The target is 2-methylisocitrate lyase and related enzyme, from Pseudomonas.

Target sequence: MKRNYQAAFIIPIGASKVLGDDGWEFDSVERLPEGTGGYLAERLNLEFMEEYTGIRRYVSNQINMSIFFDSANEIESIYFQAFDNGLAFLSEACKSEEVACHAEIFIPEKQDSSKETA

Starting binder sequence: RSVREDILREVIKWLIQVAFFAIDIGEVKGVLENSYDEAVRRGMSPEEAKLYVEEMVRRNFLQ

The predicted pose of the binder on its target:
């Protein structure tokens, strides 16, 4: 079933942002602190869903969170699909000092044309 | 992390970003792993294998 959502990333402040063939890529001198994903899951009342090959996911009715770990098991970025009012809740959570000191929110433009040509 | 795991991670990262629906990796995992193993059996390079796996995922889930 298809639902409209707003995509958003939480990334280290000042990270470079490059759109590659496989989606957005981020690079930064420092990664997000280890506890960032757990804090957001708790703050947004998300439940653990699954973990597979360096990707850990949490979900609720309004927000899906995917934590992308690098090869050193540090957090390179956190991806969100925000449904309904989910983006407002995410934006508010990101204003906390636990997040705002190390992270910025990046709202990508929608990437939907590939479905018609694939 | 192995080449296999790196490739599957890249494909899942791509899939999560392009899908119009909530992804359940458990439901996609079989196609991912079987497609990768088939690409290796055919002698594909890591880059070719990644493209092959993406195509199989596209056919099975994103049509």
């Amino acid at each position: 079933m298809k639902r409209n959502y707003q995509a958003a990333f939480i990334i280290p402040i000042g990270a470079s942002k490059v759109l590659g063939d496989d989606g957005w890529e981020f690079d930064s001198v420092e990664r997000l602190p280890e506890g960032t994903g757990g804090y957001l899951a708790e703050r947004l009342n998300l439940e653990f869903m699954e973990e597979y090959t360096g990707i850990r996911r949490y979900v609720s009715n309004q927000i899906n969170m995917s934590i992308f770990f690098d090869s050193a098991n540090e957090i390179e970025s956190i991806y969100f699909q925000a449904f309904d009012n989910g983006l407002a809740f995410l934006s508010e959570a990101c204003k906390s000092e636990e997040v705002a000191c190390h992270a910025e929110i990046f709202i990508p433009e929608k990437q939907d044309s590939s479905k018609e040509t694939a | 992390r192995s080449v296999r795991e790196d490739i599957l991670r890249e494909v899942i990262k791509w899939l999560i970003q392009v899908a119009f629906f909530a992804i359940d990796i458990g439901e996609v995992k079989g196609v991912l792993e079987n497609s990768y193993d088939e690409a290796v059996r055919r002698g594909m390079s890591p880059e070719e294998a990644k493209l092959y796996v993406e195509e199989m995922v596209r056919r099975n889930f994103l049509q």

All structures and binding effects described here are computed, not measured.

## Variant 1

The binder mutation p.Glu10Arg improves the modelled interface, and this variant becomes the incumbent. In helix 1, Glu10 holds a negative charge near target Asp22, whereas arginine lies against that aspartate and forms a salt bridge. Relief of the repulsion is a likely source of the gain.

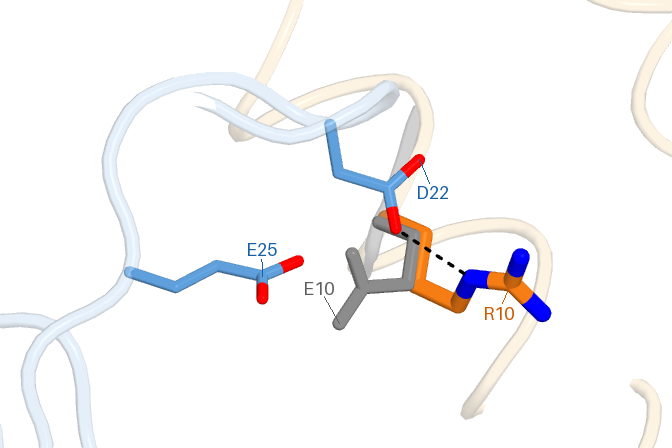
The p.Glu10Arg site, with the old side chain in gray, the new one in orange, and target Asp22 and Glu25 in blue. In every panel, a dashed line is a polar contact in that particular model; only those that persist from model to model count as bonds in the text.

## Variant 2

The pair p.Asp6Glu/p.Ile12Val is predicted to bind more tightly and is carried forward. Both mutations lie in helix 1. Position 6 makes no lasting contact in either form, and the smaller valine meets target Tyr52 and Ile55 as isoleucine does. Neighboring contacts are both gained and lost, leaving no clear explanation.

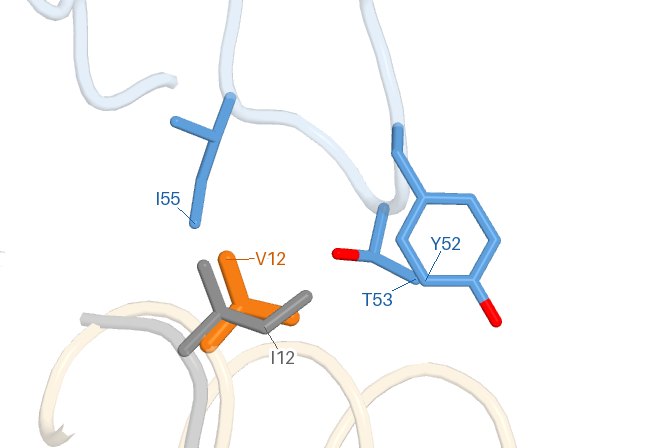
The p.Ile12Val site beside target Tyr52, Thr53 and Ile55.

## Variant 3

With p.Gln17Asn/p.Ile25Met, the modelled interface deteriorates sharply, so the incumbent stands. Gln17, in helix 1, rests against target Phe9, Gly23, Phe68 and Tyr79 and hydrogen-bonds to the Trp24 backbone. The shorter asparagine makes only a hydrogen bond to the target's Asp22 backbone.

In helix 2, Met25 still touches target Glu50 but loses isoleucine's backbone hydrogen bond to it and the packing against Tyr52 and Arg57. Poorer packing at either site could account for the loss.

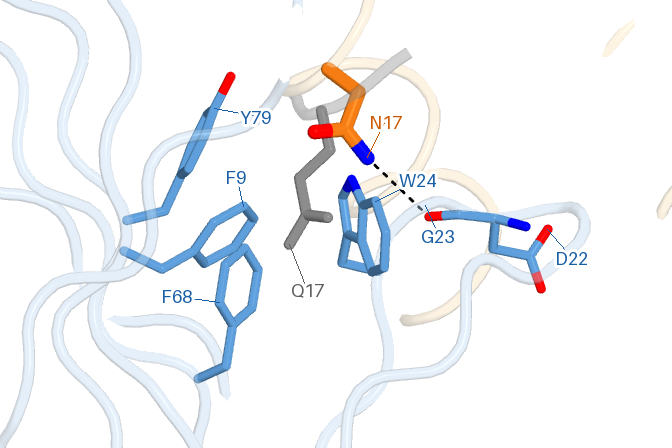
The p.Gln17Asn site among target Phe9, Asp22, Gly23, Trp24, Phe68 and Tyr79.

## Variant 4

The combination p.Arg9Leu/p.Phe20Asn is disfavored by the calculation and is dropped. In helix 1, Arg9 contacts target Thr53 and Ile55 and hydrogen-bonds to the Phe69 backbone, while leucine reaches only Gly54 and Ile55. In the following loop, Asn20 trades the ring's contacts with target Tyr5 and Asp112 for Lys2 and a backbone hydrogen bond with Arg3. Binder Lys13 also loses its hold on target Asp22 through Trp24. Neither mutation can be singled out as the cause.

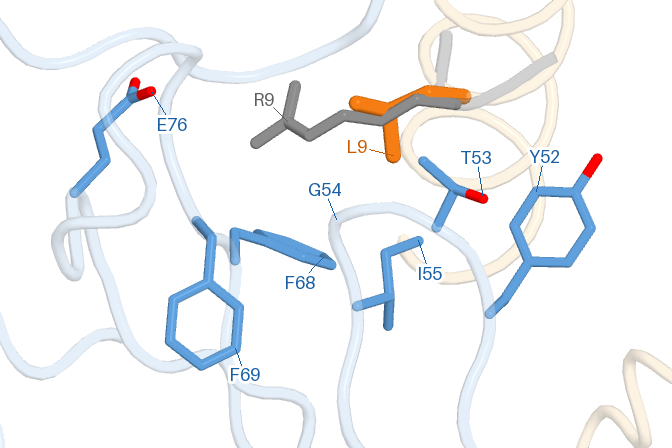
The p.Arg9Leu site with target Thr53, Gly54, Ile55 and Phe69.

## Variant 5

The calculation favors p.Arg9Ala/p.Asp24Thr/p.Glu54Lys, which becomes the incumbent. Ala9 gives up arginine's hydrogen bond and most of its packing. In the loop, Thr24 keeps the contact with target Met49 while removing a negative charge near Glu50. In helix 3, Lys54 replaces a like-charge approach to target Asp22 with a salt bridge and hydrogen-bonds to the Asp21 backbone. Better charge matching plausibly outweighs the lost contacts, although the mutations are not separated.

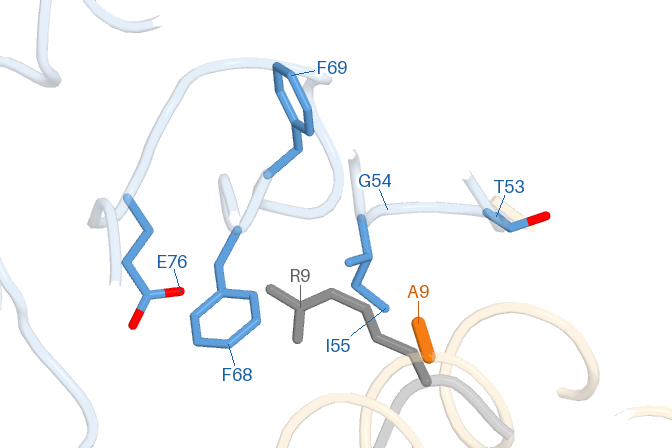
The p.Arg9Ala site with target Thr53, Ile55 and Phe69.

## Variant 6

On its own, p.Phe20Asp leaves predicted binding about the same and is not adopted. The incumbent's Phe20 lies against target Lys2, Arg3, Tyr5 and Phe83, of which aspartate retains only Lys2. Despite its contacts, the ring appears dispensable.

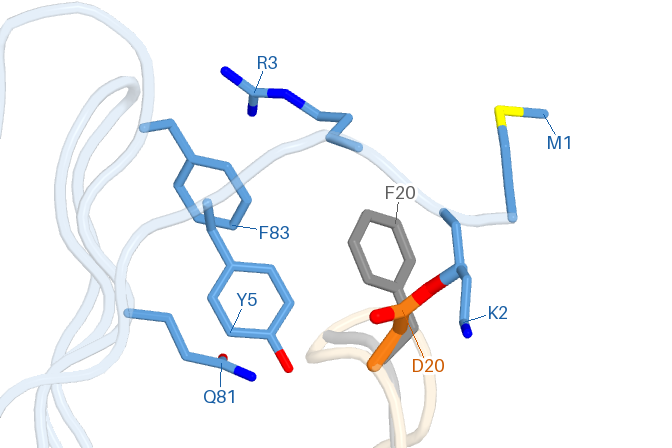
The p.Phe20Asp site near target Lys2, Arg3, Tyr5 and Phe83.

## Variant 7

The variant p.Phe20Asp/p.Phe21Pro is predicted to bind more tightly, and both mutations enter the incumbent. Asp20 only grazes target Lys2. Whereas binder Phe21 contacts target Met49, Val59 and Asn64, proline settles against Tyr5, Gln81 and Phe83, partly where the binder's Phe20 ring sat. Because p.Phe20Asp alone is neutral, the gain points to proline, at least alongside Asp20. Its compact ring may fit this patch while restraining the loop.

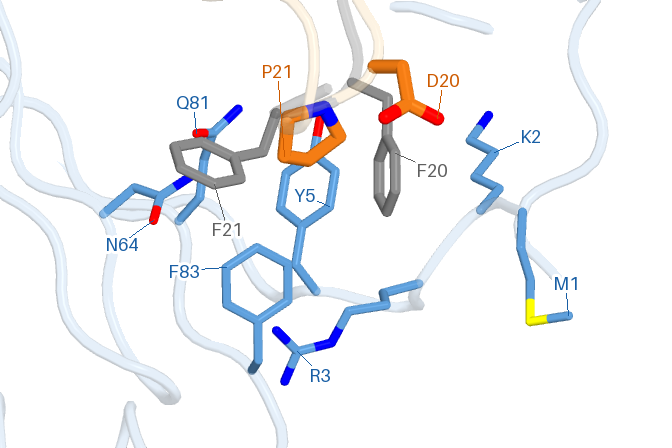
The p.Phe20Asp/p.Phe21Pro sites with target Lys2, Tyr5, Asn64, Gln81 and Phe83.

## Variant 8

A binder carrying p.Val12Lys/p.Lys13Trp is predicted to bind far more weakly and is discarded. Lys12 loses valine's contact with target Tyr52 and brings a charge against the nonpolar Ile55 and Phe68. Trp13 forfeits lysine's packing against target Phe68 and salt bridge to Glu76, merely brushing Asp22. The whole binder also moves on the target, suggesting that this face of helix 1 cannot accommodate the relocated charge, the added bulk, or both.

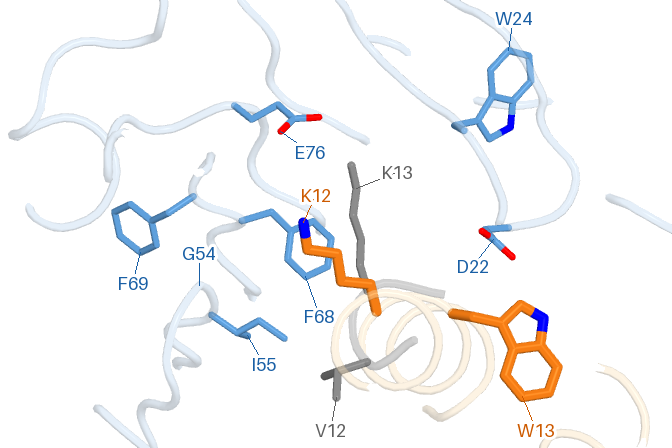
The p.Val12Lys/p.Lys13Trp sites with target Asp22, Ile55, Phe68 and Glu76.

## Variant 9

The modelled interface is about as good with p.Arg10Lys/p.Thr24Ser, and the incumbent is retained. Arg10 forms salt bridges with target Asp22 and Glu25, but lysine scarcely reaches Asp22. Ser24, lacking threonine's methyl group, only skims target Met49, Glu50 and Arg57. These lost contacts seem to matter little.

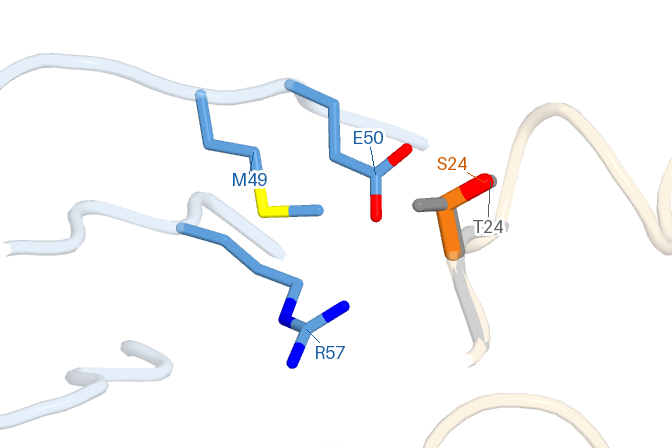
The p.Thr24Ser site beside target Met49, Glu50 and Arg57.

## Variant 10

The calculation is indifferent to p.Arg10Lys/p.Gly26Lys, so neither mutation is kept. Lys10 again loses the salt bridges. In helix 2, position 26 hydrogen-bonds to target Glu50 through its backbone, which lysine can do as well as glycine.

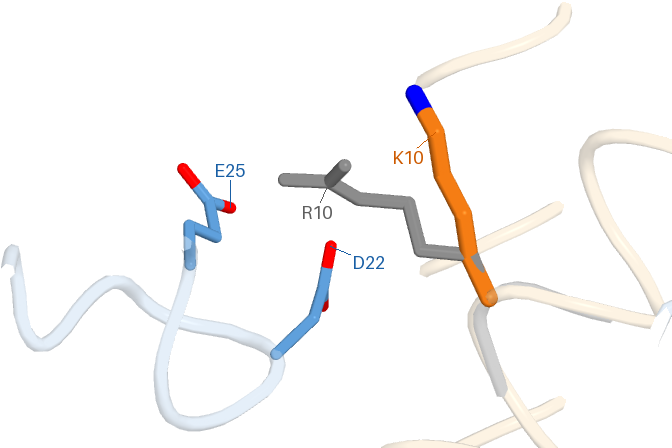
The p.Arg10Lys site with target Asp22 and Glu25.

## Variant 11

Predicted binding holds level with p.Val12Leu/p.Gly26Ser, leaving the incumbent in place. Leucine keeps valine's contacts with target Tyr52 and Ile55, and serine preserves the backbone bond to Glu50. Binder position 12 evidently accepts aliphatic side chains of different sizes.

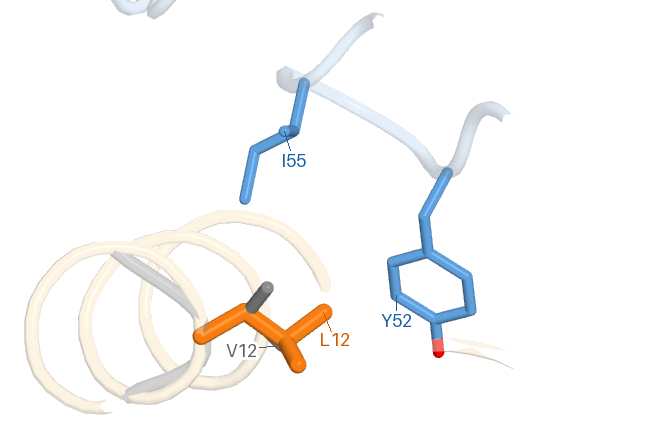
The p.Val12Leu site beside target Tyr52 and Ile55.

## Variant 12

The triple mutation p.Arg10Lys/p.Asn34Glu/p.Lys50Arg is neither favored nor disfavored and is set aside. Position 34, in helix 2, has no persistent target partner in either form. In helix 3, Arg50 keeps lysine's salt bridge to target Asp22, and both it and binder Lys54 gain one to target Asp21. With Lys10 losing its own bridges, there is no net benefit.

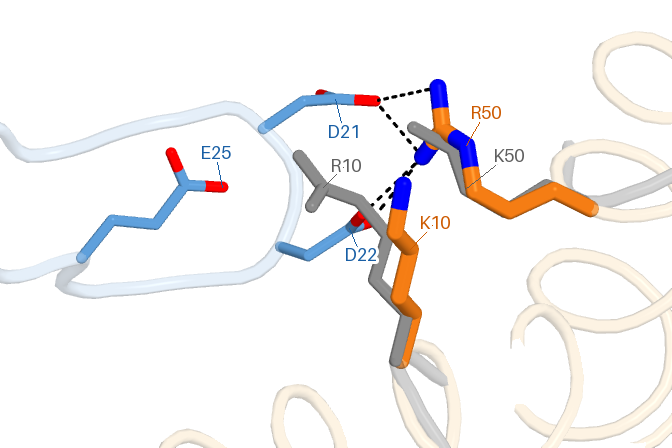
The p.Arg10Lys/p.Lys50Arg sites with target Asp21, Asp22 and Glu25.

## Variant 13

With p.Thr24Ile, predicted binding is essentially unchanged, and threonine stays. Isoleucine rests against target Met49 just as threonine does, so a hydroxyl appears unnecessary at this loop position.

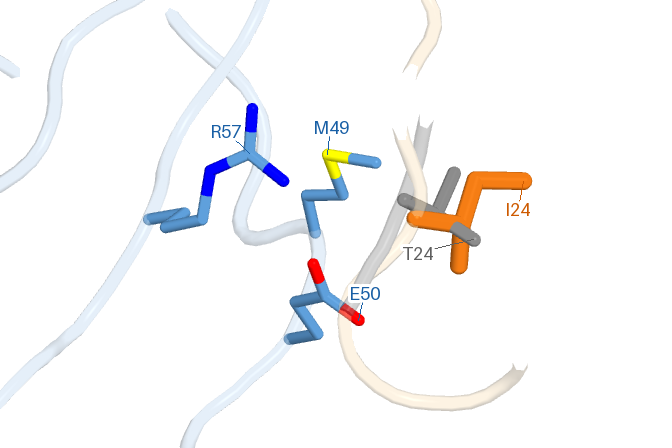
The p.Thr24Ile site near target Met49, Glu50 and Arg57.

## Variant 14

The pair p.Arg1Met/p.Thr24Ser is predicted to bind about as tightly as the incumbent and does not replace it. At the binder's N-terminus, methionine keeps arginine's contact with target Thr53 and adds Ser71, while binder Ser24 again loosens its packing. Binder Lys13 exchanges its salt bridge to target Glu76 for contact with Ile55 and a hydrogen bond to the Phe69 backbone. These changes may offset one another.

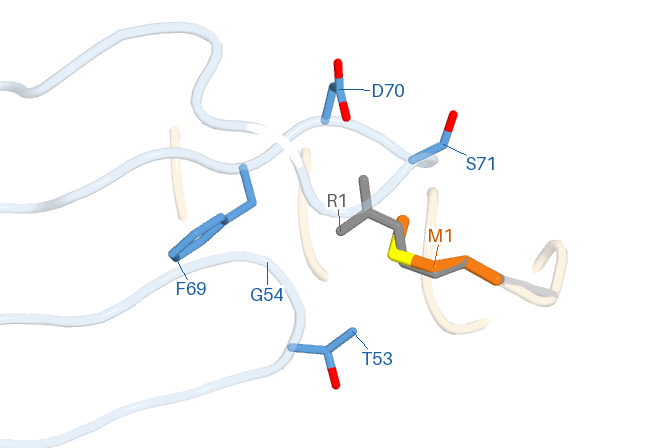
The p.Arg1Met site with target Thr53, Asp70 and Ser71.

## Variant 15

The modelled interface neither improves nor deteriorates with p.Lys50Arg/p.Arg58Lys, and the incumbent stands. Both exchanges conserve charge in helix 3, where position 58 makes no sustained contact. Binder Arg50 and Lys54 again add salt bridges to target Asp21, suggesting that further pairing at this acidic patch brings little.

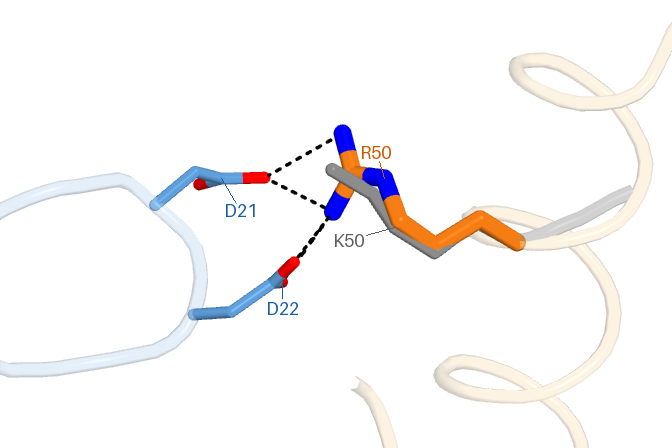
The p.Lys50Arg site beside target Asp21 and Asp22.

## Variant 16

The mutation p.Gln17Met makes little difference to predicted binding and is not retained. Methionine loses glutamine's hydrogen bonds to target Gln111 and the Trp24 backbone, but still lies against Phe9, Gly23 and Tyr79 and adds Phe68. Reaching this aromatic patch may therefore matter more than polarity, consistent with the packing lost by the shorter asparagine.

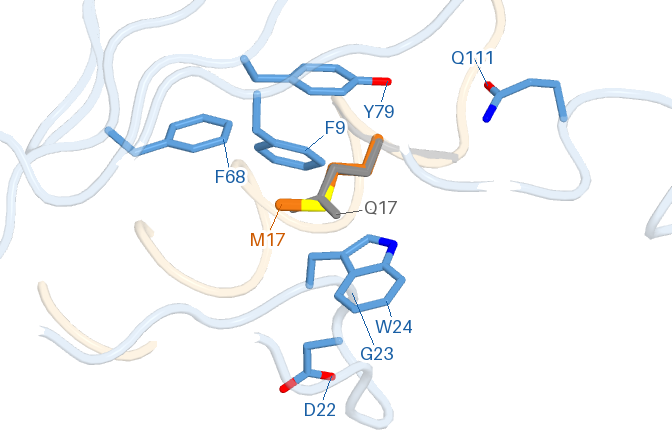
The p.Gln17Met site among target Phe9, Gly23, Trp24, Phe68, Tyr79 and Gln111.

## Variant 17

Taken alone, p.Arg10Lys is neutral in the calculation, and arginine stays. Lysine preserves the charge but not the salt bridges to target Asp22 and Glu25. The earlier gain at this position thus probably reflects replacing an acid with a base more than any particular salt bridge.

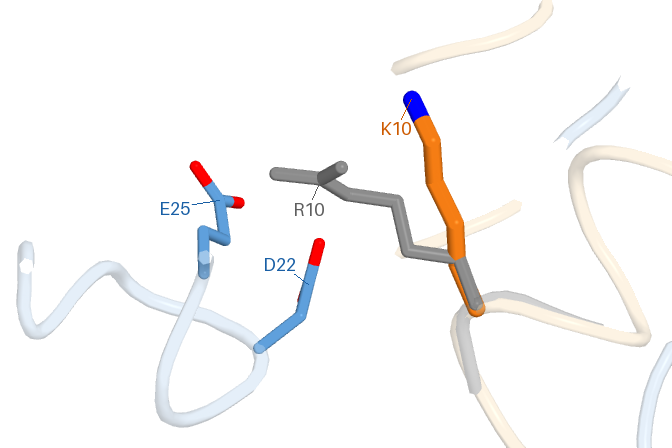
The p.Arg10Lys site near target Asp22 and Glu25.

## What the predictions favor

The best design is variant 7, which is predicted to bind far more tightly than the start and has a confidently modelled interface. It carries p.Asp6Glu/p.Arg9Ala/p.Glu10Arg/p.Ile12Val/p.Phe20Asp/p.Phe21Pro/p.Asp24Thr/p.Glu54Lys.

Final binder sequence: RSVREEILARVVKWLIQVADPAITIGEVKGVLENSYDEAVRRGMSPEEAKLYVKEMVRRNFLQ

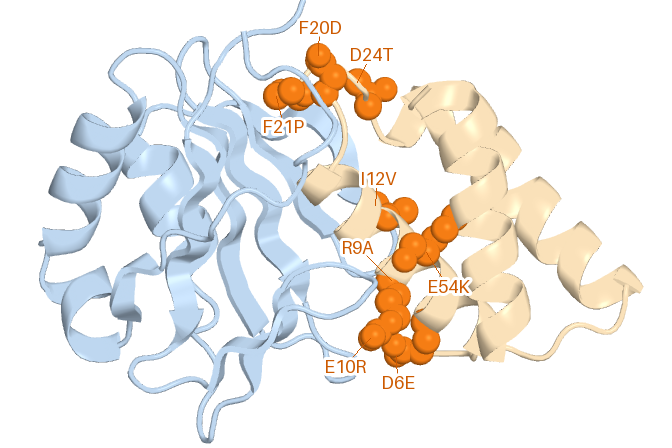
The final complex, with the target in pale blue, the binder in pale orange, and side chains that differ from the start as orange spheres.

The predictions favor a binder that covers the target's aromatic and aliphatic surface. This means an aliphatic residue at binder position 12 against target Tyr52 and Ile55, lysine at 13 beside target Phe68 and Glu76, and glutamine or methionine at 17 reaching target Phe9 and Tyr79. Proline suits position 21, against target Tyr5 and Phe83. Binder Ile16 and Ile25 also pack broadly, although neither is varied alone.

Around this core, the favored designs place basic residues at positions 10, 50 and 54, facing the acidic patch at target Asp22, and an uncharged residue at 24, near target Glu50. Binder positions 1, 26, 34 and 58 tolerate the substitutions tried, and position 20 needs no ring. The calculation argues against acids facing the target's acids and, on evidence from paired mutations only, against lysine at 12 with tryptophan at 13, asparagine at 17 with methionine at 25, and leucine at 9 with asparagine at 20.